A nanobody against a caecilian thioredoxin-like protein

The nanobody covers a surface where two helical segments of the target lie beside a pair of strands, presenting a hydrophobic patch with charged edges. The target is a thioredoxin-like protein from Gymnophiona, and the sequence shown may be just one domain of it. All structures and outcomes here are model predictions, and none has been checked by experiment.

Target sequence: MVVREITSEEMFHQVLMMSYGTPVIAIFKASWCGACNSIIPYFHDLSNQFNGFLFLEIDVNKVQVLFDSFGIGLYPTFILFKGGYKRSEFNGADPSRLQAEIENLNNY

Starting nanobody: EVQLVESGGGLVQPGGSLRLSCAASGFLSSLTIMSWVRQAPGKGLEWVSYIFWRSGLTNYADSVKGRFTISRDNSKNTLYLQMNSLRAEDTASYYCARKDINDEDKDVWGQGTLVTVSS

Predicted structure:
Amino acid sequence: MVVREITSEEMFHQVLMMSYGTPVIAIFKASWCGACNSIIPYFHDLSNQFNGFLFLEIDVNKVQVLFDSFGIGLYPTFILFKGGYKRSEFNGADPSRLQAEIENLNNY
Amino acid sequence: EVQLVESGGGLVQPGGSLRLSCAASGFLSSLTIMSWVRQAPGKGLEWVSYIFWRSGLTNYADSVKGRFTISRDNSKNTLYLQMNSLRAEDTASYYCARKDINDEDKDVWGQGTLVTVSS
């Protein structure tokens, strides 16, 4: 499974609708954010481990409208979707929590 | 809280046109998806079309592509479905539906408006 970079609000909406039954995890990040940069390699490793999930990267400098829509003010923020709905949201570069939240999404 | 009221249904001859309206009370956000869903007599629900409220991204069921157009007017908080070249198989109750990406519990359906296509 490959991490997909989201480059527009329209792309995000299309991906979410296309992946109705697929669990989706998105990292909301900034290129200048050290915590974001520290967890991104692990996020990529998880995308290979959880190959039934769709992993998305969303950069504030490219798609700020999505940050405004979801009220994102802390970086990194992770939002997990299933069935087209947000199922959980958390912030911070915590690898253990990230893996646990991905595993919990599988149970929805 | 959001409530939806459909209008514009009625009896129309094959080949005719109707425009359905769905008035929404309450705030519709960038995370809102509005849909038209129909139910023919004795049949299950059939998704017809959706529109992302703010971005305007649309999609249609193959059965209505080229004949139906979904649109919205943000200033009137109103969703529309323009139905052209109507056929007998389009006869159904048409429902307006709202989906909130943030919260499935905020999903709302209207009461429906009946469209009958008959000579």

Residues are numbered sequentially along each chain, not by an antibody scheme. In the starting design, CDR1 meets one helical segment: S30 hydrogen-bonds to target S69, and L31 rests against target S69 and F70. In CDR2, Y50, F52 and L57 together cover target H13, Q14 and M17 on another helix. In CDR3, I101 nestles among target L16, F70 and F81 and pairs its backbone with that of target K86, to which N102 also hydrogen-bonds. K99, E104 and D107 surround target Y85, and E104 forms a salt bridge with target R87.

Edits are always to the nanobody. Each mutant is compared with the parent, the best design so far, and its edits are dropped unless it becomes the new parent.

Mutant 1 combines K99→L and E104→Y, and is predicted to weaken binding. In the parent, K99 lies against target G84 and Y85, while E104 flanks Y85 and pairs with target R87. Tyrosine cannot form that salt bridge, and leucine is shorter and more branched than lysine. Either could matter, but the mutant has no reliable pose to inspect.

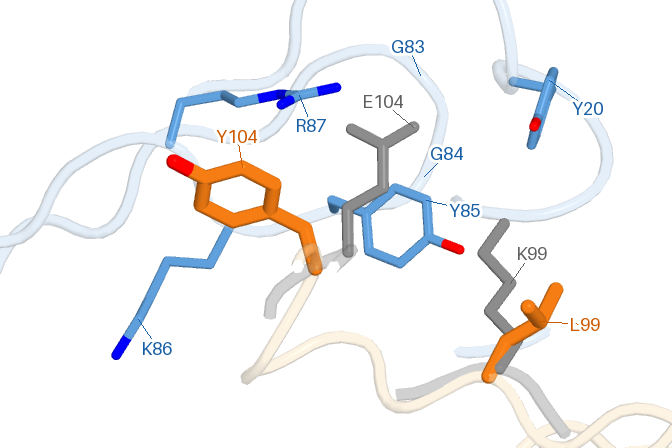
K99→L and E104→Y near target G84, Y85 and R87, with old side chains gray, new ones orange and target residues blue. Each close-up shows one of several predicted models, with close polar atoms joined by dashes; the discussion ignores those that don't recur across predictions.

With L31→F, F52→Y and N102→Q, mutant 2 has weaker predicted binding. Each edit enlarges a contact residue: L31 against target S69 and F70, F52 against target H13 and M17, and N102 at target K86. Although the changes are chemically modest, the complex is no longer modelled with confidence, and the cause cannot be singled out.

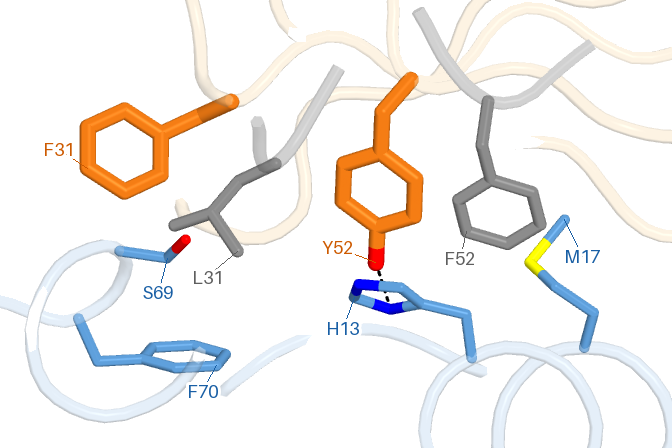
L31→F and F52→Y beside target H13, M17, S69 and F70.

Mutant 3 carries S30→W, K99→T and D103→L, a set expected to reduce affinity greatly. Tryptophan puts a bulky ring where a small hydroxyl bonds to target S69, and threonine probably lacks the reach of lysine toward target Y85. D103 only grazes Y85 in the parent. The mutant's placement is uncertain, so these explanations remain inferences.

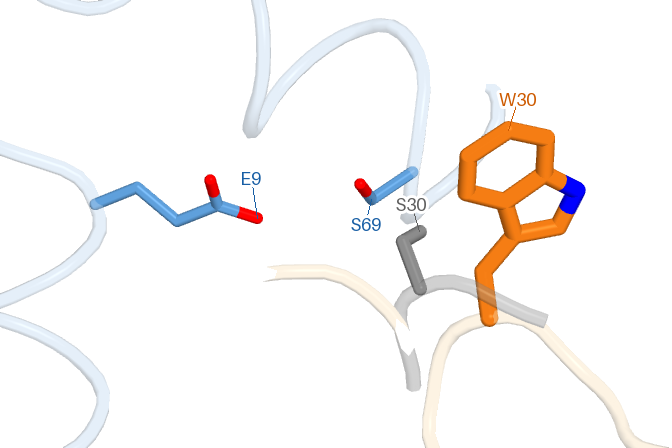
S30→W near target E9 and S69.

The pair F52→N and L57→Y in mutant 4 is predicted to be damaging. Asparagine removes the aromatic face that covers target H13 and M17, and tyrosine adds bulk where leucine meets target H13 and Q14. No dependable pose emerges, but a small polar amide is a plausible mismatch for the nonpolar methionine.

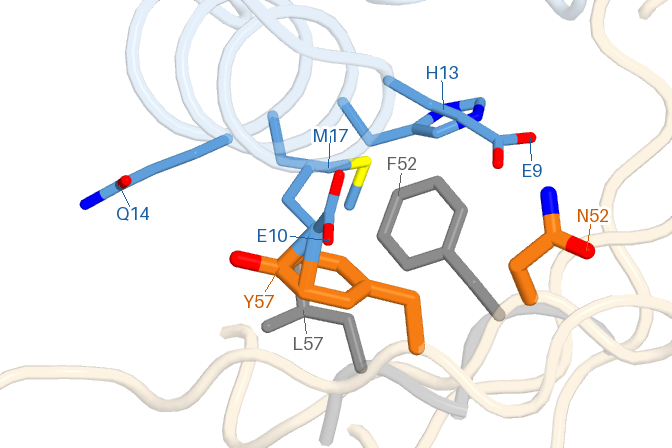
F52→N and L57→Y beside target H13, Q14 and M17.

Mutant 5 introduces L31→V, I101→S and N102→W, which together are predicted to be tolerated, with essentially no change in binding. The pose shifts, however. S101 makes no steady contact, and W102 takes over the former role of isoleucine, lying against target L16, F70 and F81 and pairing its backbone with target K86. It also reaches target M17 and G84 and hydrogen-bonds to target H13. V31 moves from target S69 and F70 to E9 and H13.

Elsewhere, I33 replaces F52 at target M17, F52 meets target Q14, and S55 bonds to target E10, while S30 loses target S69 and K99 loses target Y85. Gains and losses appear to cancel, and the parent is retained. That the hydrophobic patch is filled in both poses suggests it is central to the site.

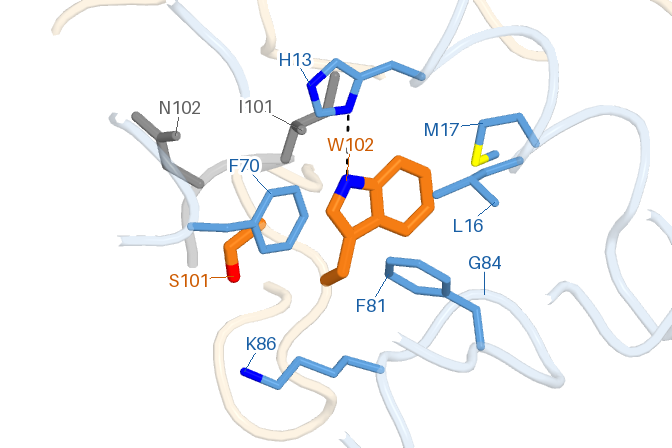
I101→S and N102→W among target H13, L16, M17, F70, F81 and K86, with the parent laid onto the mutant's pose.

For mutant 6, with L31→Y, K99→L and E104→Y, predicted binding is much weaker. This is mutant 1 plus L31→Y, and the larger loss suggests that tyrosine suits the space beside target S69 and F70 less well than leucine. Neither mutant has a trustworthy pose, so crowding is only a possible reason.

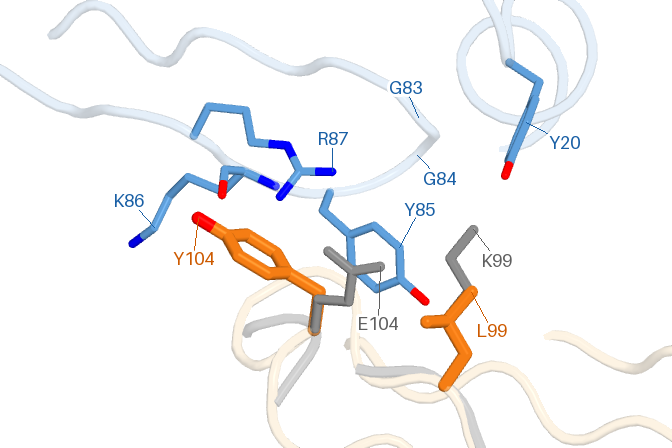
K99→L and E104→Y near target G84, Y85 and R87, with the mutant laid onto the parent's pose.

Y50→R and E104→D, in mutant 7, are predicted to weaken binding sharply. Arginine replaces a ring that rests on target M17 with a charged group. Aspartate keeps the charge of E104 but is a carbon shorter, and may struggle both to lie along target Y85 and to reach target R87. The complex is too uncertain to separate these effects.

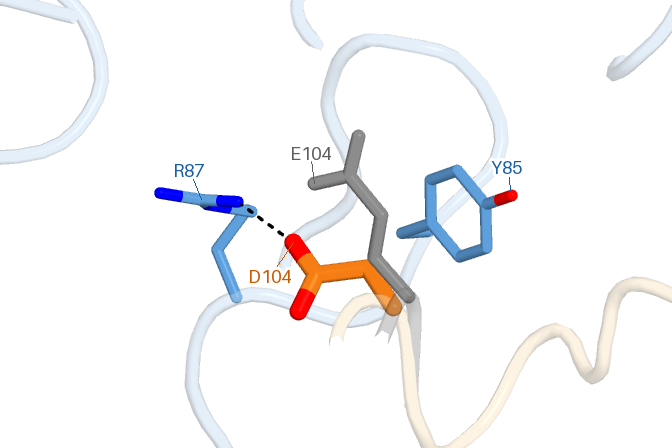
E104→D beside target Y85 and R87.

Mutant 8 combines F52→W, L57→E and D107→N, and is expected to enhance affinity greatly. W52 covers target H13 and M17 as phenylalanine did, but with a broader ring. E57 lies against target E10 and H13 and hydrogen-bonds to the histidine, which leucine cannot do, although its charge sits close to that of E10. N107 keeps the contact and hydrogen bond with target Y85 without a negative charge. I33 also gains target M17, while I101 loses target F81.

Better coverage of the helix and the new hydrogen bond are plausible sources of the gain, though no edit is isolated. This mutant becomes the parent.

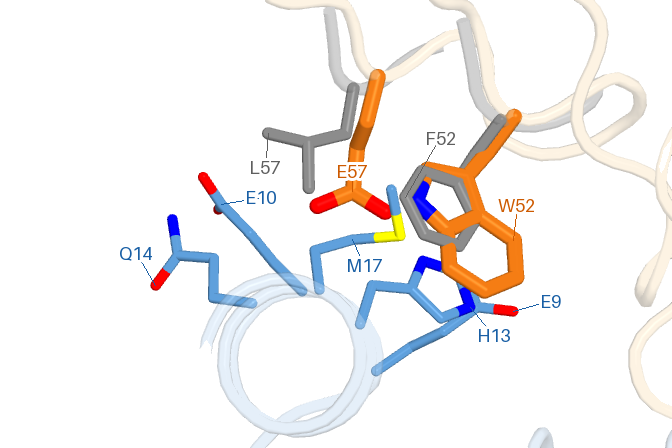
F52→W and L57→E beside target E10, H13, Q14 and M17.

Mutant 9 adds S55→A and K99→R, and is predicted to strengthen binding. In the parent, K99 lies against target Y85. Arginine, longer and with a flat end group, keeps that contact and extends to target M17, linking the strand and helix parts of the site. Position 55 only brushes target E9 and H13 either way, so arginine is the likelier contributor. The like-charge neighbour of E57 changes from target E10 to E9. Both edits carry forward into the new parent.

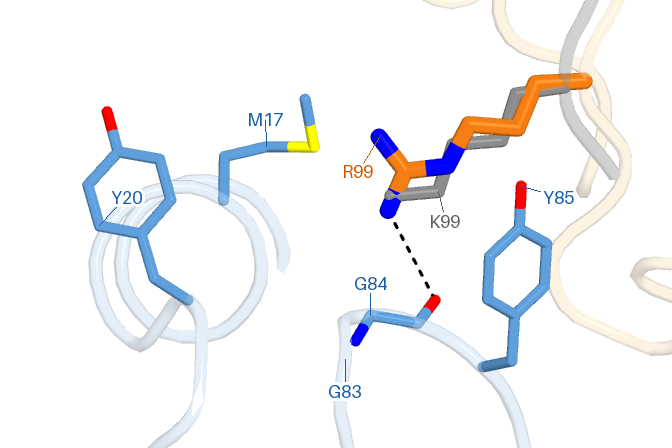
K99→R near target M17, G84 and Y85.

Mutant 10, with E57→S and R99→K, is expected to reduce affinity substantially. Serine scarcely reaches target E10 and H13 and loses the hydrogen bond to H13. Lysine lies against target G84 and Y85 but gives up M17. Removing the negative charge near target E9 does not make up for these losses, which suggests that reach matters more here than avoiding repulsion.

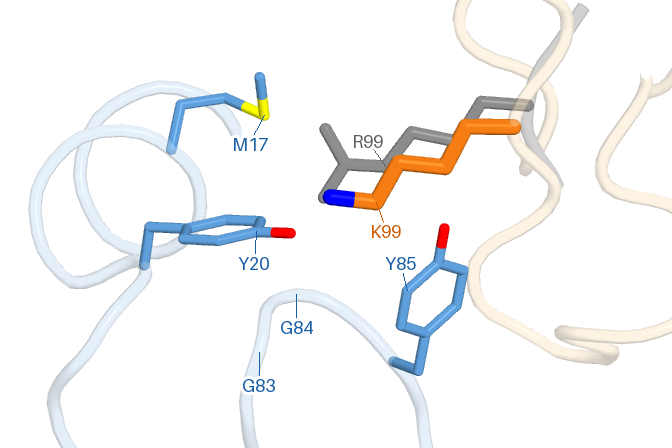
R99→K near target M17, G84 and Y85.

In mutant 11, W52→F, A55→S and E57→L are predicted to be very damaging. They restore the starting CDR2, removing the broad ring over target H13 and M17 and the hydrogen bond to H13, and no clear pose is found. R99 and N107 are still present, so the earlier gains appear to depend on the CDR2 edits as a group.

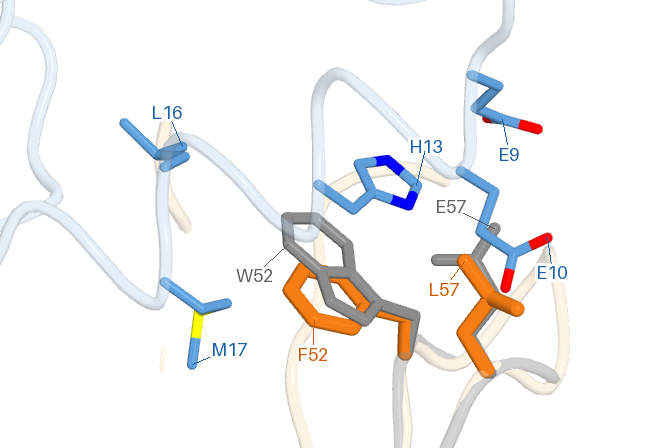
W52→F and E57→L near target E10, H13 and M17, with the mutant laid onto the parent's pose.

Mutant 12 pairs L31→Y with D100→P, and predicted binding is far weaker. Tyrosine again replaces the leucine at target S69 and F70. D100 makes only a glancing contact with target Y85, but proline restricts the backbone next to I101 and could disturb its pairing with target K86. The mutant cannot be placed reliably enough to confirm this.

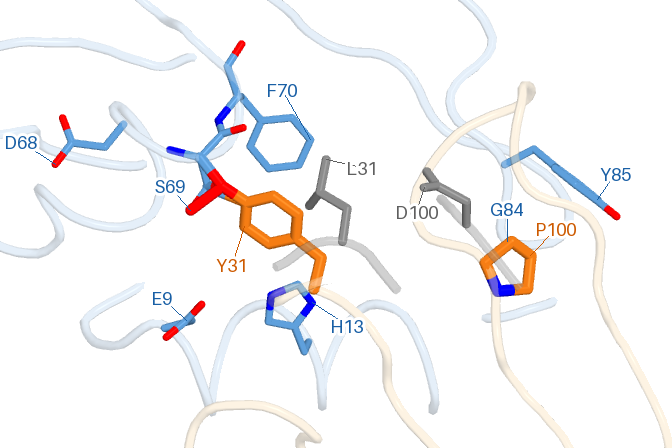
L31→Y and D100→P near target S69, F70, G84 and Y85.

L31→R and D100→E, in mutant 13, are expected to reduce affinity markedly. Arginine brings a long, charged side chain to the nonpolar ring of target F70, while glutamate lengthens a residue that hardly meets target Y85. The first looks the more disruptive change, but the pose is unresolved and either may contribute.

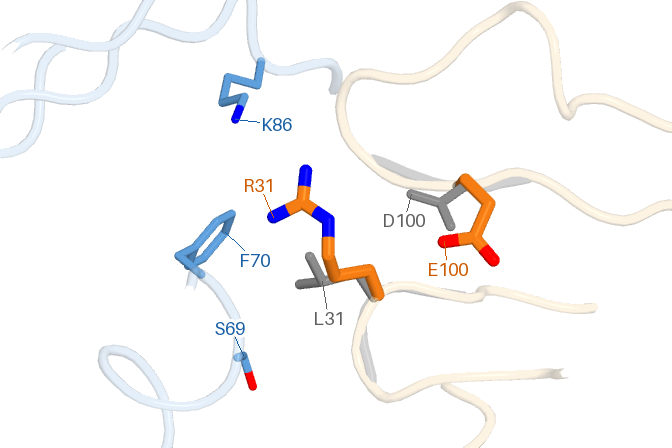
L31→R and D100→E near target S69, F70 and K86, with the mutant laid onto the parent's pose.

Mutant 14 carries S30→T and D100→A, and is predicted to weaken binding considerably. T30 keeps the hydrogen bond to target S69, and A100 skims target Y85 just as aspartate does, so the contacts do not explain the loss. One possibility is that D100 helps to shape CDR3, since all the replacements tried there accompany large losses, though always alongside other edits.

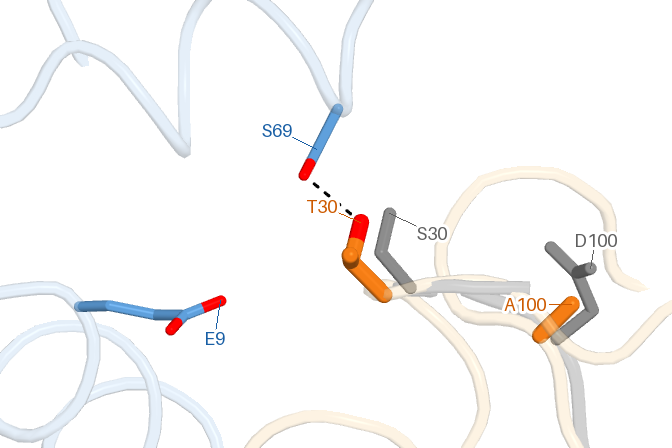
S30→T and D100→A, with target E9 and S69 shown.

With L31→Y and Y50→F, mutant 15 has much weaker predicted binding. Phenylalanine removes only a hydroxyl from the ring at target M17, whereas tyrosine adds bulk and polarity beside target S69 and F70. The binding mode is uncertain. The recurrence of L31→Y in unfavorable mutants points to that edit, without clearing Y50→F.

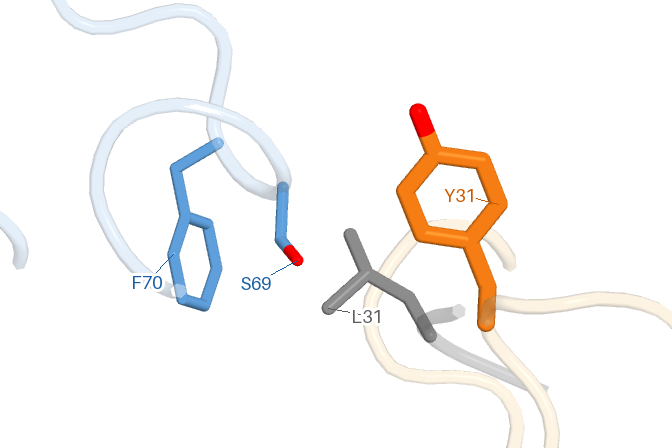
L31→Y beside target S69 and F70.

Mutant 16 combines S30→L, I101→L and N102→S, a set predicted to be strongly damaging. Leucine at position 30 has no hydroxyl for target S69. In the current parent, I101 fits against target L16, F81 and Y85 and pairs with the K86 backbone, and leucine's different branching may upset that fit. N102 by now only grazes target F70 and K86. No convincing pose is available to apportion the loss.

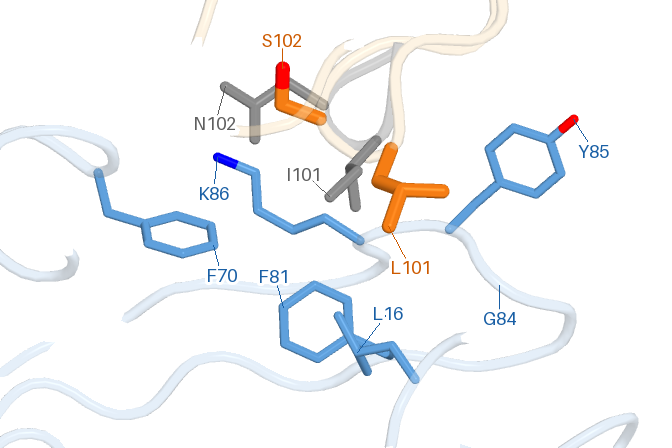
I101→L and N102→S among target L16, F70, F81, Y85 and K86.

Mutant 17 introduces W52→T, A55→R and D100→W, and is expected to reduce affinity severely. Threonine is probably too small to cover target H13 and M17. The other edits put large side chains where the parent makes only faint contact, with target E9 and H13 for position 55 and target Y85 for position 100. Arginine could in principle pair with E9, but the model yields no firm pose showing this.

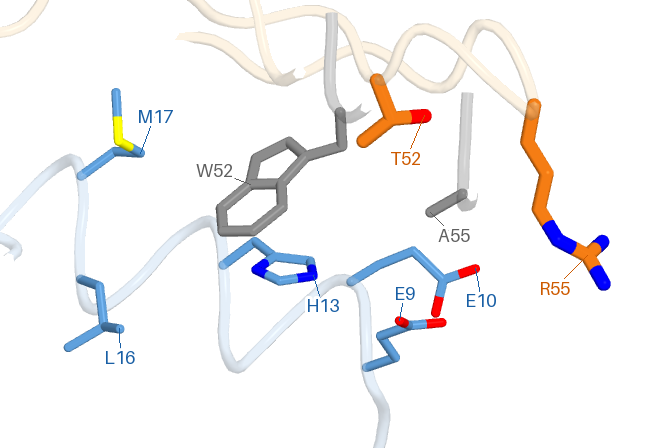
W52→T and A55→R near target E9, E10, H13 and M17.

The best design overall is mutant 9, which differs from the start by F52→W, S55→A, L57→E, K99→R and D107→N. Its predicted binding is far stronger than that of the starting nanobody, and its interface is modelled with moderate confidence.

Final nanobody: EVQLVESGGGLVQPGGSLRLSCAASGFLSSLTIMSWVRQAPGKGLEWVSYIWWRAGETNYADSVKGRFTISRDNSKNTLYLQMNSLRAEDTASYYCARRDINDEDKNVWGQGTLVTVSS

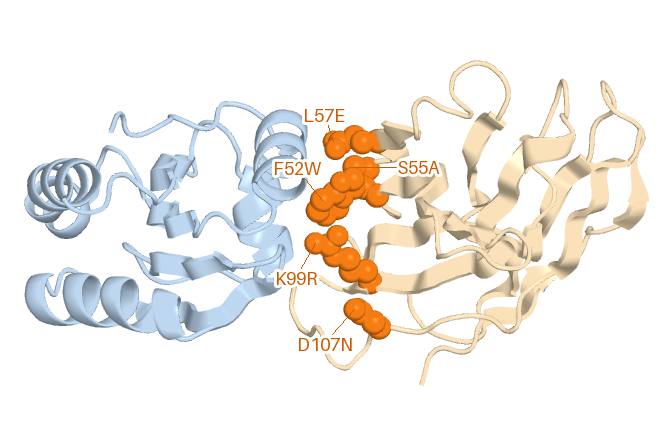
The whole final complex, with the target pale blue, the nanobody pale orange and side chains that differ from the start as orange spheres.

The predictions favor a binder that covers both the helical and the strand parts of this site. Over target H13 and M17, they favor a broad aromatic at position 52, supported by I33 and Y50, and a long hydrogen-bond acceptor at 57, even close to target E9 and E10. The patch around target L16 and F81 calls for a hydrophobic CDR3 side chain, here I101, whose backbone pairs with target K86. Around target Y85, the preferred arrangement is an arginine at 99 that also reaches M17, a hydrogen-bonding residue at 107, and a glutamate at 104 that pairs with target R87. At target S69 and F70, serine at 30 and leucine at 31 are favored.

The changes to avoid are aromatic or charged residues at 31, small polar ones at 52, and shorter side chains at 57, 99 and 104. D100 is also best left alone despite its minimal contact. Because every mutant combines edits, these predicted preferences are firmer for groups of positions than for any single residue.